# A nanobody on the helices of an OmpH family protein

The nanobody covers a helical surface of an OmpH family outer membrane protein from Carboxylicivirga. This surface combines a hydrophobic patch, a cluster of glutamates around a phenylalanine, and a glutamine-rich stretch that includes a tyrosine. All structures and outcomes described here come from computation, and none was measured in the laboratory.

Target sequence: MKIYYTLVVVFLLAIGSVNAQQPMKFGHINSAEILQAMPELKAIEEQMEAEFEQKESQLMTMQQDLQTKQQSYQQDVESLSAAERQAREQELMELNQKVQNFYLLSQQQIQAKQNELQAPVIQKLQAAIQEVGDEEGFLYIFEMTSRVPVFASDKSIDVGALVKAKLGIQ

Starting nanobody: QVQLVQSGGGLVQAGGSLRLSCAASVRFLRINAMGWYRQAPGKQRELVADISGDGSTNYADSGKGRFTISRDNAKNTVYLQMNRLKPEDTAVYYCHAGVGLLSLKEAWGQGTQVTVSS

Predicted structure:
């Protein structure tokens, strides 16, 4: 009698161990769609609009000045001496270079500002994905906008709604 | 929304040249990068060349040394000069732009056929 109870307990523990095997749980996400819904991204877009408008306004003024001087030269050129033509052409070349340099510097400044403002938003999203992965027991959550996963079956779980809930959106 | 309007292309004999143009509906300060892709029949779309906001250029090996990407900031237009064309350059060429934060917005041109006869 006691020997049979001991064998049954060991057998039940062995069955429990077999039943404890967990299926692999995979998820996927379109993080671009989540980013577009985050209020922080909209706030950055509004802040960047002021940066764009400032740079574009100054660039427009410089380009209009260049265009005006080019047109004035074309109107005057046949009445100018060779020395005056050379001086006016040098001025136009220098002004054109100044416009190009301002454009390149402005592009660099815009890109740097975007990167600075975007970094904490990306980090917040990554943290939310990590929390969903940990709490829901995912093995992997794949980014569908990357080129690494080319397919996700209906067995893969779209975690978009769970991540949005973590972020307090919708 | 950024609109990209392509022009250029057509039929040319091998060894010839073509220039593709792509005009953007916004100033280039708002565009992170622009470039050209191509798709031959039965093949995947592939990068040909791009130009980033700082003016840095990048070329695929297939066109390196024969193709030149450039831009005209005043016209918001990007050009692809294609020299010494080969029959294998035959494809539909697409202009592409990455726009906005993290390039989350993309724009594609309508495509233009380039055909290089032997």
């Amino acid at each position: 009698m006691k020997i049979y109870y001991t064998l049954v307990v060991v057998f039940l523990l062995a069955i429990g161990s077999v039943n404890a095997q967990q299926p692999m749980k995979f998820g996927h996400i379109n993080s671009a769609e989540i980013l577009q819904a985050m209020p922080e991204l909209k706030a950055i877009e509004e802040q960047m609009e002021a940066e764009f408008e400032q740079k574009e306004s100054q660039l427009m003024t410089m380009q209009q000045d260049l265009q005006t001087k080019q047109q004035s030269y074309q109107q005057d050129v046949e009445s100018l001496s060779a020395a005056e033509r050379q001086a006016r052409e040098q001025e136009l070349m220098e002004l054109n270079q100044k416009v190009q340099n301002f454009y390149l510097l402005s592009q660099q400044q815009i890109q740097a500002k975007q990167n600075e403002l975007q970094a904490p938003v990306i980090q917040k999203l990554q943290a939310a994905i990590q929390e969903v992965g940990d709490e829901e027991g995912f093995l992997y959550i794949f980014e569908m906008t990357s080129r690494v996963p080319v397919f996700a079956s209906d067995k893969s779980i779209d975690v978009g709604a769970l991540v949005k809930a973590k972020l307090g959106i919708q | 929304q950024v609109q990209l309007v392509q022009s250029g292309g057509g039929l040319v004999q091998a060894g010839g040249s073509l220039r593709l143009s792509c005009a953007a509906s916004v100033r280039f300060l708002r565009i992170n990068a622009m470039g050209w892709y191509r798709q031959a029949p039965g093949k995947q779309r592939e990068l040909v060349a791009d130009i980033s906001g700082d003016g840095s250029t990048n070329y695929a090996d297939s066109g390196k040394g024969r193709f030149t990407i450039s831009r005209d900031n005043a016209k918001n237009t990007v050009y692809l000069q294609m020299n010494r064309l080969k029959p294998e350059d035959t494809a539909v060429y697409y202009c592409h732009a990455g726009v906005g934060l993290l390039s989350l917005k993309e724009a594609w041109g309508q495509g233009t056929q380039v055909t290089v006869s032997s």

Numbering runs sequentially along each chain and follows no antibody scheme. In the starting design, which is the first lead, binder CDR1 residues R27 to R30 lie against target residues including E49, F52, E56 and Y103. In CDR3, L101, L102 and L104 cover the hydrophobic patch around target L35, L41, I44 and I122.

## 1. F28L+L101V

F28L+L101V is predicted to stabilize the complex. In CDR1, L28 keeps a backbone hydrogen bond to target Y103 but gives up the phenylalanine's packing there and its backbone bond to Q107. In CDR3, the shorter V101 still meets target L41, I44, E45 and Q118, though no longer Q114. These losses do not explain the gain, and neither substitution can be credited alone. The mutant becomes the current lead.

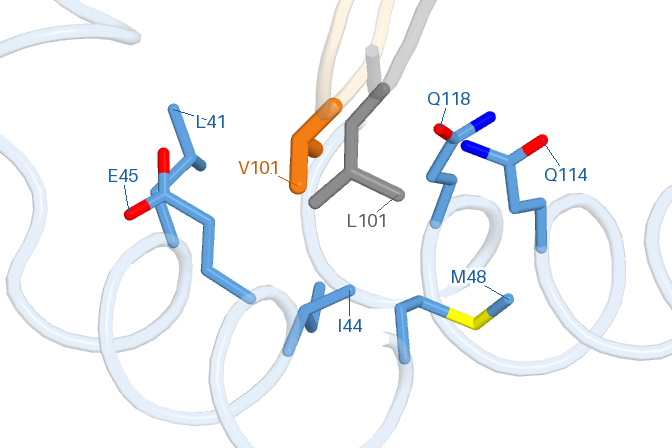
L101V near target L41, I44, E45 and Q118, with the old side chain gray, the new one orange and target residues blue. Throughout, dashed lines are the polar contacts of just the one model drawn; some don't hold up in repeat predictions, and the text doesn't count them.

## 2. R30F

R30F is predicted to destabilize the complex greatly. In the current lead, this CDR1 arginine forms salt bridges with target E49 and E56 while lying against F52. The mutant cannot be placed reliably on the target. A phenyl ring offers nothing to the glutamates, so lost charge pairing is a likely cause. R30 stays.

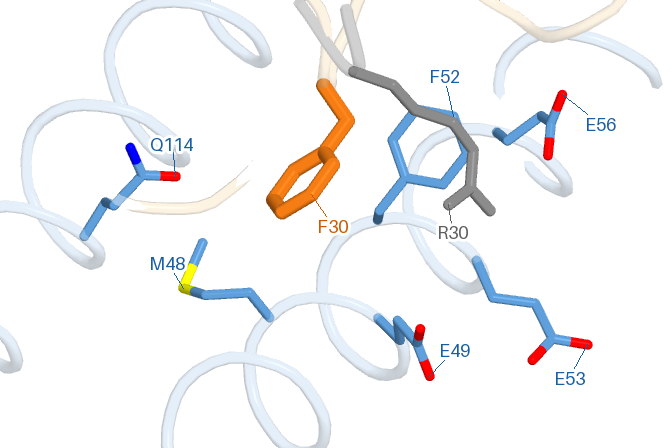
R30F beside target E49, F52 and E56.

## 3. S52K

With S52K, the prediction is a more stable complex. The CDR2 serine has no steady contact with the target, and the lysine only grazes target Q111. Extra positive charge may suit this acidic protein, but so faint a contact does not establish the reason. K52 joins the current lead.

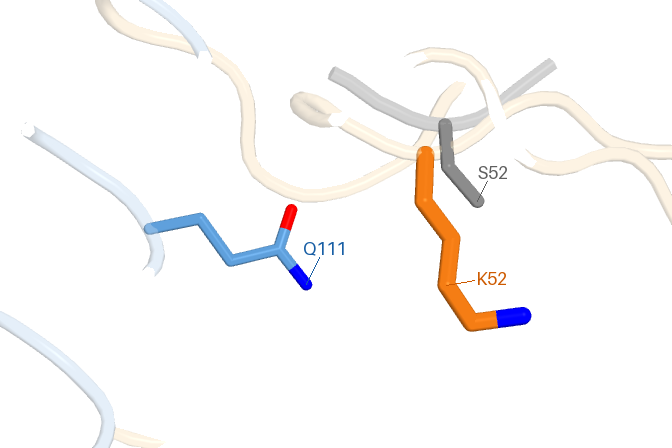
S52K next to target Q111.

## 4. L28F+L104Y

L28F+L104Y is predicted to destabilize the complex severely. In the lead, binder L28 bonds to target Y103 through its backbone, and L104 nestles against target A32, L35 and Q36. The mutant has no dependable binding geometry. Since F28 was accommodated in the starting design, the bulky tyrosine is the likelier cause, although it is not tested alone. Both substitutions are dropped.

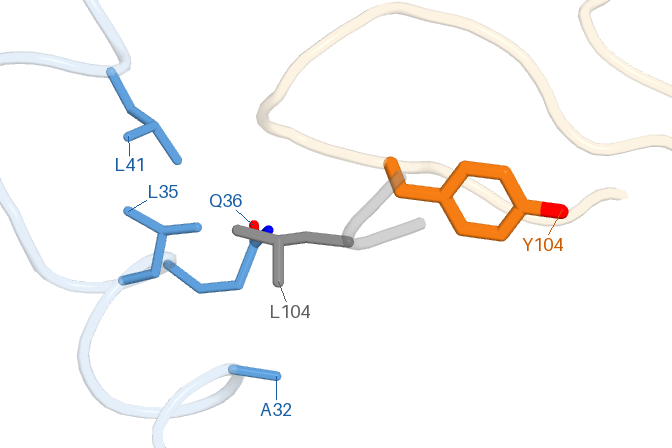
L104Y with target A32, L35, Q36 and L41.

## 5. L29F+K52A+V101L

A large loss of stability is predicted for L29F+K52A+V101L. Binder F29 spreads onto target F52, K55, E56 and L59 but lacks the leucine's backbone hydrogen bond to Y103. A52 loses the light touch on target Q111, L101 regains target Q114, and framework R71 loses its bond to target Q107. Broader packing need not mean a better interface, and the lead is unchanged.

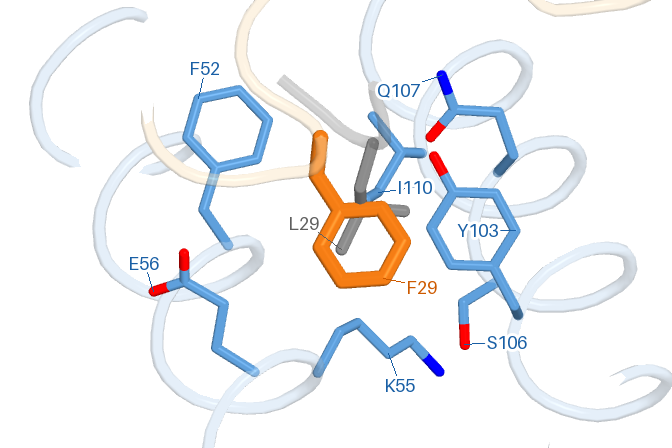
L29F among target F52, K55, E56, Y103 and I110.

## 6. R30I+G98P+V101F

R30I+G98P+V101F is predicted to destabilize the complex strongly, and no trustworthy pose emerges. Isoleucine cannot reproduce the salt bridges from binder R30 to target E49 and E56. In CDR3, G98 has no steady target contact, but proline could reshape the loop, while F101 might crowd target L41 and I44. These possibilities cannot be separated, and none of the substitutions is kept.

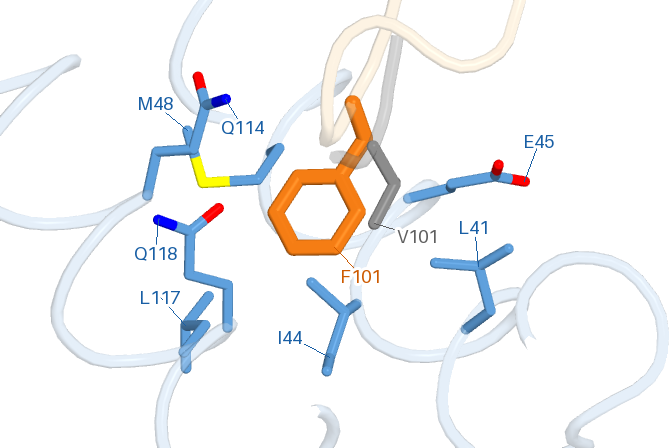
V101F facing target L41, I44, E45 and Q118.

## 7. L29Y+G100V

The complex is predicted to be far less stable with L29Y+G100V. In the lead, binder L29 sits against target Y103, S106, Q107 and I110, while G100 just brushes target Q114. Both substitutions add bulk, and valine also restricts the CDR3 backbone. Poor fit is plausible, but the mutant's placement is too uncertain to show it. The lead stands.

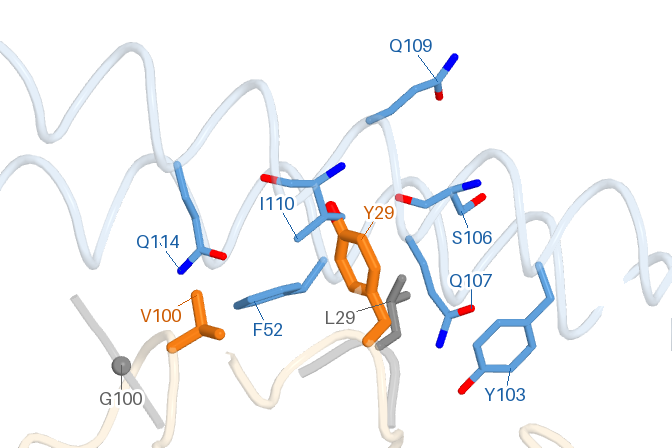
L29Y+G100V laid onto the earlier design's pose, near target Y103, Q107, I110 and Q114.

## 8. R30N+D54G+L104V

R30N+D54G+L104V is predicted to destabilize the complex sharply. With no reliable model of the bound mutant, only the old contacts offer clues. N30 lacks the charge that pairs with target E49 and E56, G54 removes a CDR2 side chain beside target Q111, and V104 has less reach toward target A32, L35 and Q36. Any of these could contribute, and all are discarded.

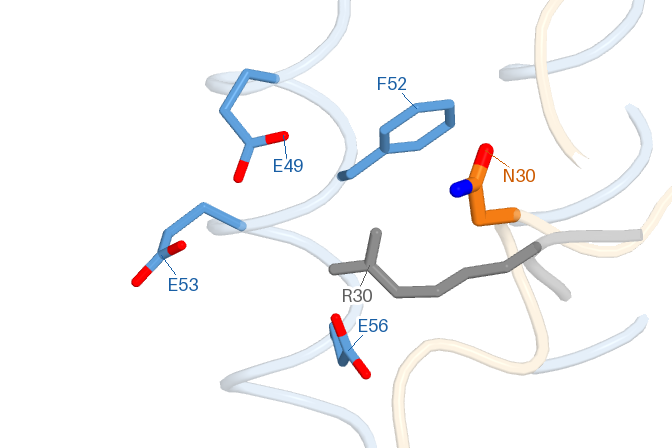
R30N near target E49, F52, E53 and E56.

## 9. L29I+G53Y+D54A

L29I+G53Y+D54A lowers the predicted stability of the complex. Binder I29 trades contact with target Q107 for K55. In CDR2, G53 and D54 both make backbone hydrogen bonds to target Q111 in the lead. These vanish as Y53 leans on that glutamine and A54 only skims target L104. The new packing may not repay the losses, and the lead is retained.

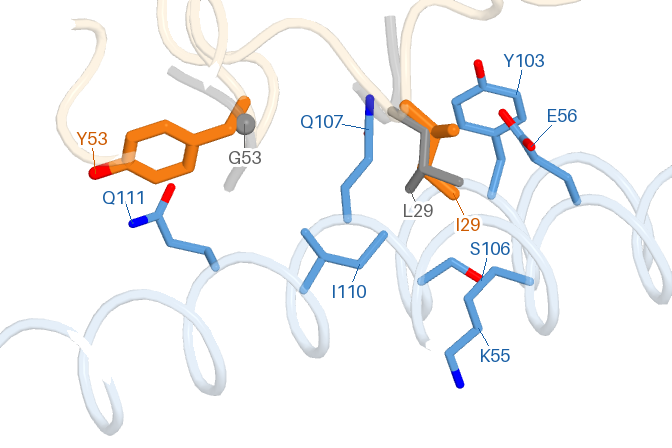
L29I and G53Y with target K55, Y103, Q107, I110 and Q111.

## 10. V101L+E106D

V101L+E106D is predicted to destabilize the complex. Binder L101 again reaches target Q114, while CDR3 position 106 has no steady contact in either form. Elsewhere, binder R27 loses its salt bridge to target E56 and N32 its bond to target Q114, although CDR1 gains bonds to target Q63 and Q107. Together with mutants 1 and 5, this suggests that valine suits position 101 better than leucine, without isolating the effect. Neither substitution is adopted.

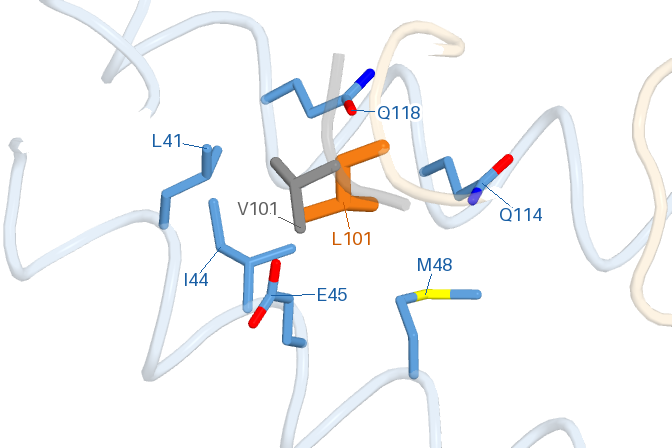
V101L beside target L41, I44, Q114 and Q118.

## 11. R27H+G100L

For R27H+G100L, the predicted destabilization is large. Binder H27 touches target E56, L59 and Y103 but lacks the arginine's salt bridge to E56, and L100 reaches target F52. Meanwhile, binder N32 and R71 lose their hydrogen bonds to target Q114 and Q107, and V101 leaves target L41. This pattern suggests that the nanobody shifts on the surface. The mutant is set aside.

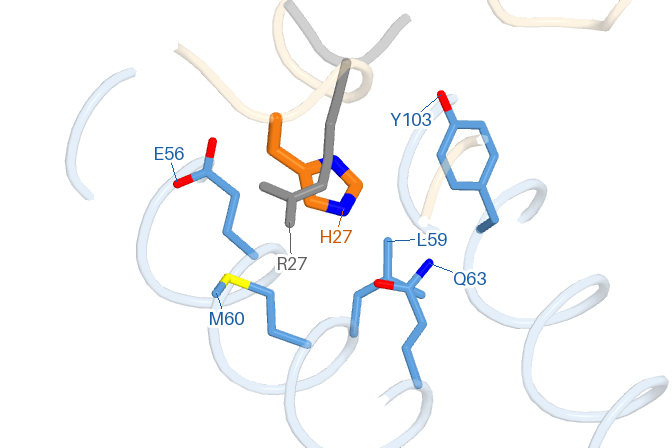
R27H near target E56, L59, Q63 and Y103.

## 12. R27N+L102N

R27N+L102N is predicted to destabilize the complex markedly. Binder N27 stays against target E56 without a salt bridge. In the lead, L102 fits against target L35, Q118 and I122 and bonds to Q118 through its backbone, whereas N102 makes only glancing contacts. A polar amide is probably a poor match for this hydrophobic patch. Several hydrogen bonds elsewhere also rearrange, and the lead remains as it was.

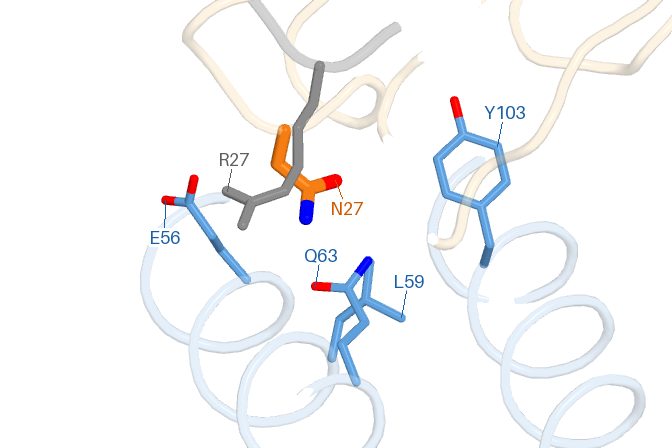
R27N alongside target E56, L59, Q63 and Y103.

## 13. G53S+L102K

G53S+L102K gives a far less stable complex in the prediction, with no credible bound arrangement. Serine might disturb the backbone bond from binder G53 to target Q111. Lysine brings a charge to the spot where binder L102 meets target L35 and I122, and burying a charge is generally costly. Neither substitution goes forward.

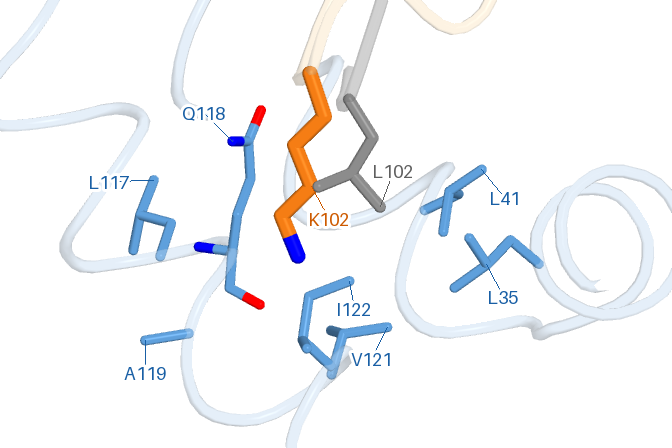
L102K laid onto the earlier design's pose, near target L35, Q118, V121 and I122.

## 14. R27T+G53I+V99F

R27T+G53I+V99F is predicted to stabilize the complex. Binder T27 replaces the salt bridge to target E56 with a hydrogen bond. I53 gives up the glycine's backbone bond to target Q111 but lays its side chain across Q107, I110 and Q111. CDR3 position 99 has no steady contact before or after, and binder L29 loses its backbone bond to target Y103. The added CDR2 packing may outweigh the losses, though its share is not isolated. This mutant becomes the current lead.

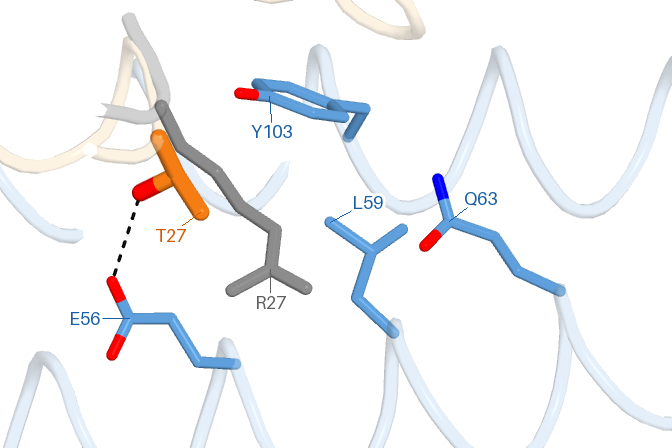
R27T with target E56, L59, Q63 and Y103.

## 15. L29I+L102K

L29I+L102K is predicted to destabilize the complex. Binder I29 keeps target K55 and Q107 but loses Y103 and S106. K102 still touches target L35 and I122, presumably through its hydrocarbon stem, and retains the backbone bond to Q118 while losing the packing there. Lysine can therefore be accommodated in this background, but both positions appear to fit less closely. The lead keeps its leucines.

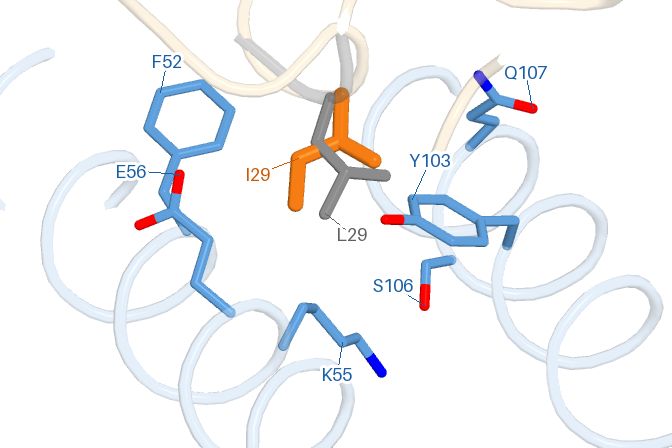
L29I among target K55, Y103, S106 and Q107.

## 16. T27R+R30K+I53Y

Predicted stability falls steeply with T27R+R30K+I53Y. Binder R27 recovers the salt bridge to target E56 and bonds to Q63. K30 holds target E49 and F52 but loses E56, and Y53 touches target Q111 without the isoleucine's contacts to Q107 and I110. Lysine may be unable to span the glutamates as arginine's broad guanidinium does, though the CDR2 change could also matter. The mutant is rejected.

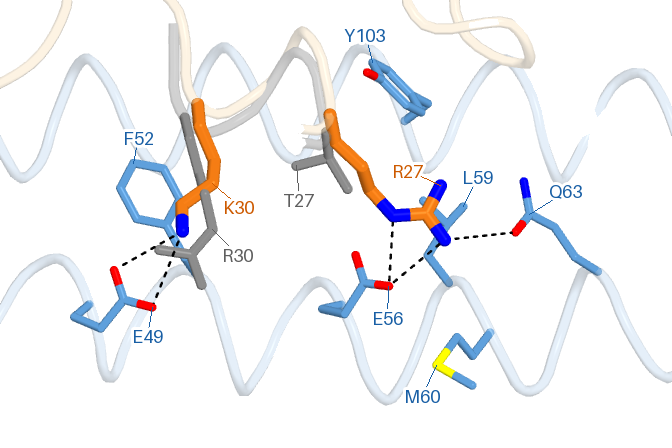
T27R and R30K near target E49, F52, E56 and Q63.

## 17. L104R

L104R is predicted to destabilize the complex greatly. The CDR3 leucine rests against target A32, L35 and Q36, whereas the arginine finds no steady partner. Contacts shift elsewhere too: binder V101 gains target M48 and Q114, but N32 loses its bond to target Q114 and I53 leaves target I110. This lone substitution suggests that a long, charged side chain is ill suited to the patch. L104 stays.

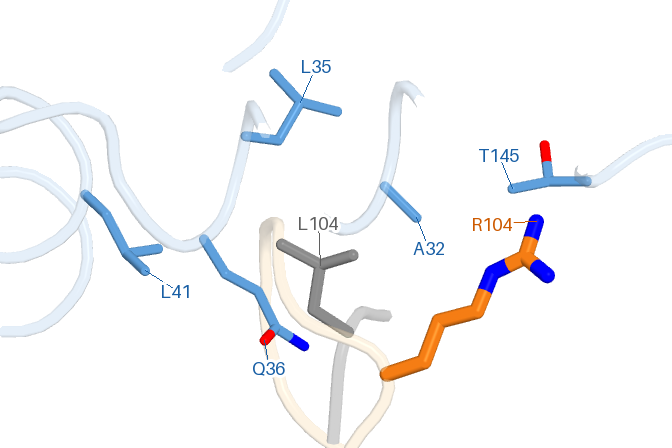
L104R beside target A32, L35 and Q36.

## The final design

The best design is mutant 14, which carries R27T+F28L+S52K+G53I+V99F+L101V relative to the start. Its interface is modelled with confidence, and its complex is predicted to be far more stable than the starting one.

Final nanobody: QVQLVQSGGGLVQAGGSLRLSCAASVTLLRINAMGWYRQAPGKQRELVADIKIDGSTNYADSGKGRFTISRDNAKNTVYLQMNRLKPEDTAVYYCHAGFGVLSLKEAWGQGTQVTVSS

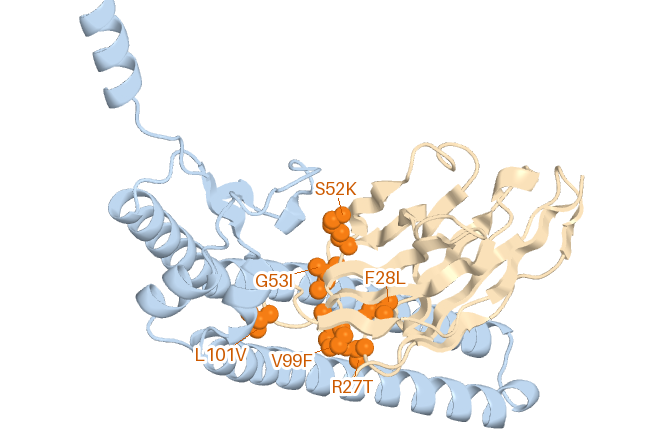
The whole final complex, with the target pale blue, the binder pale orange and side chains that differ from the start as orange spheres.

## What this target wants from a binder

In CDR1, the predictions favor arginine at position 30, bridging target E49 and E56 beside F52. Every mutant that replaces it fares much worse, although only R30F tests it alone. Leucine appears preferred at 29, against target Y103, S106 and Q107, while a hydrogen-bonding threonine at 27 can stand in for a salt bridge.

In CDR3, they favor aliphatic side chains of moderate size: valine at 101 against target L41 and I44, leucine at 102 against L35 and I122, and leucine at 104 against A32 and L35. The evidence is most direct at 104.

In CDR2, they favor lysine at 52, despite its minimal contact, and a design with isoleucine at 53 across target Q107, I110 and Q111. Nearby hydrogen bonds from binder N32 and R71 to target Q114 and Q107 seem worth preserving, since several poorer mutants lose them.

The predictions argue against removing binder R30, placing charged or polar side chains at 102 or 104, and adding bulk at 29, 100 or 101. Much of this rests on combined substitutions, so it is firmest for keeping the arginine at 30 and the leucine at 104.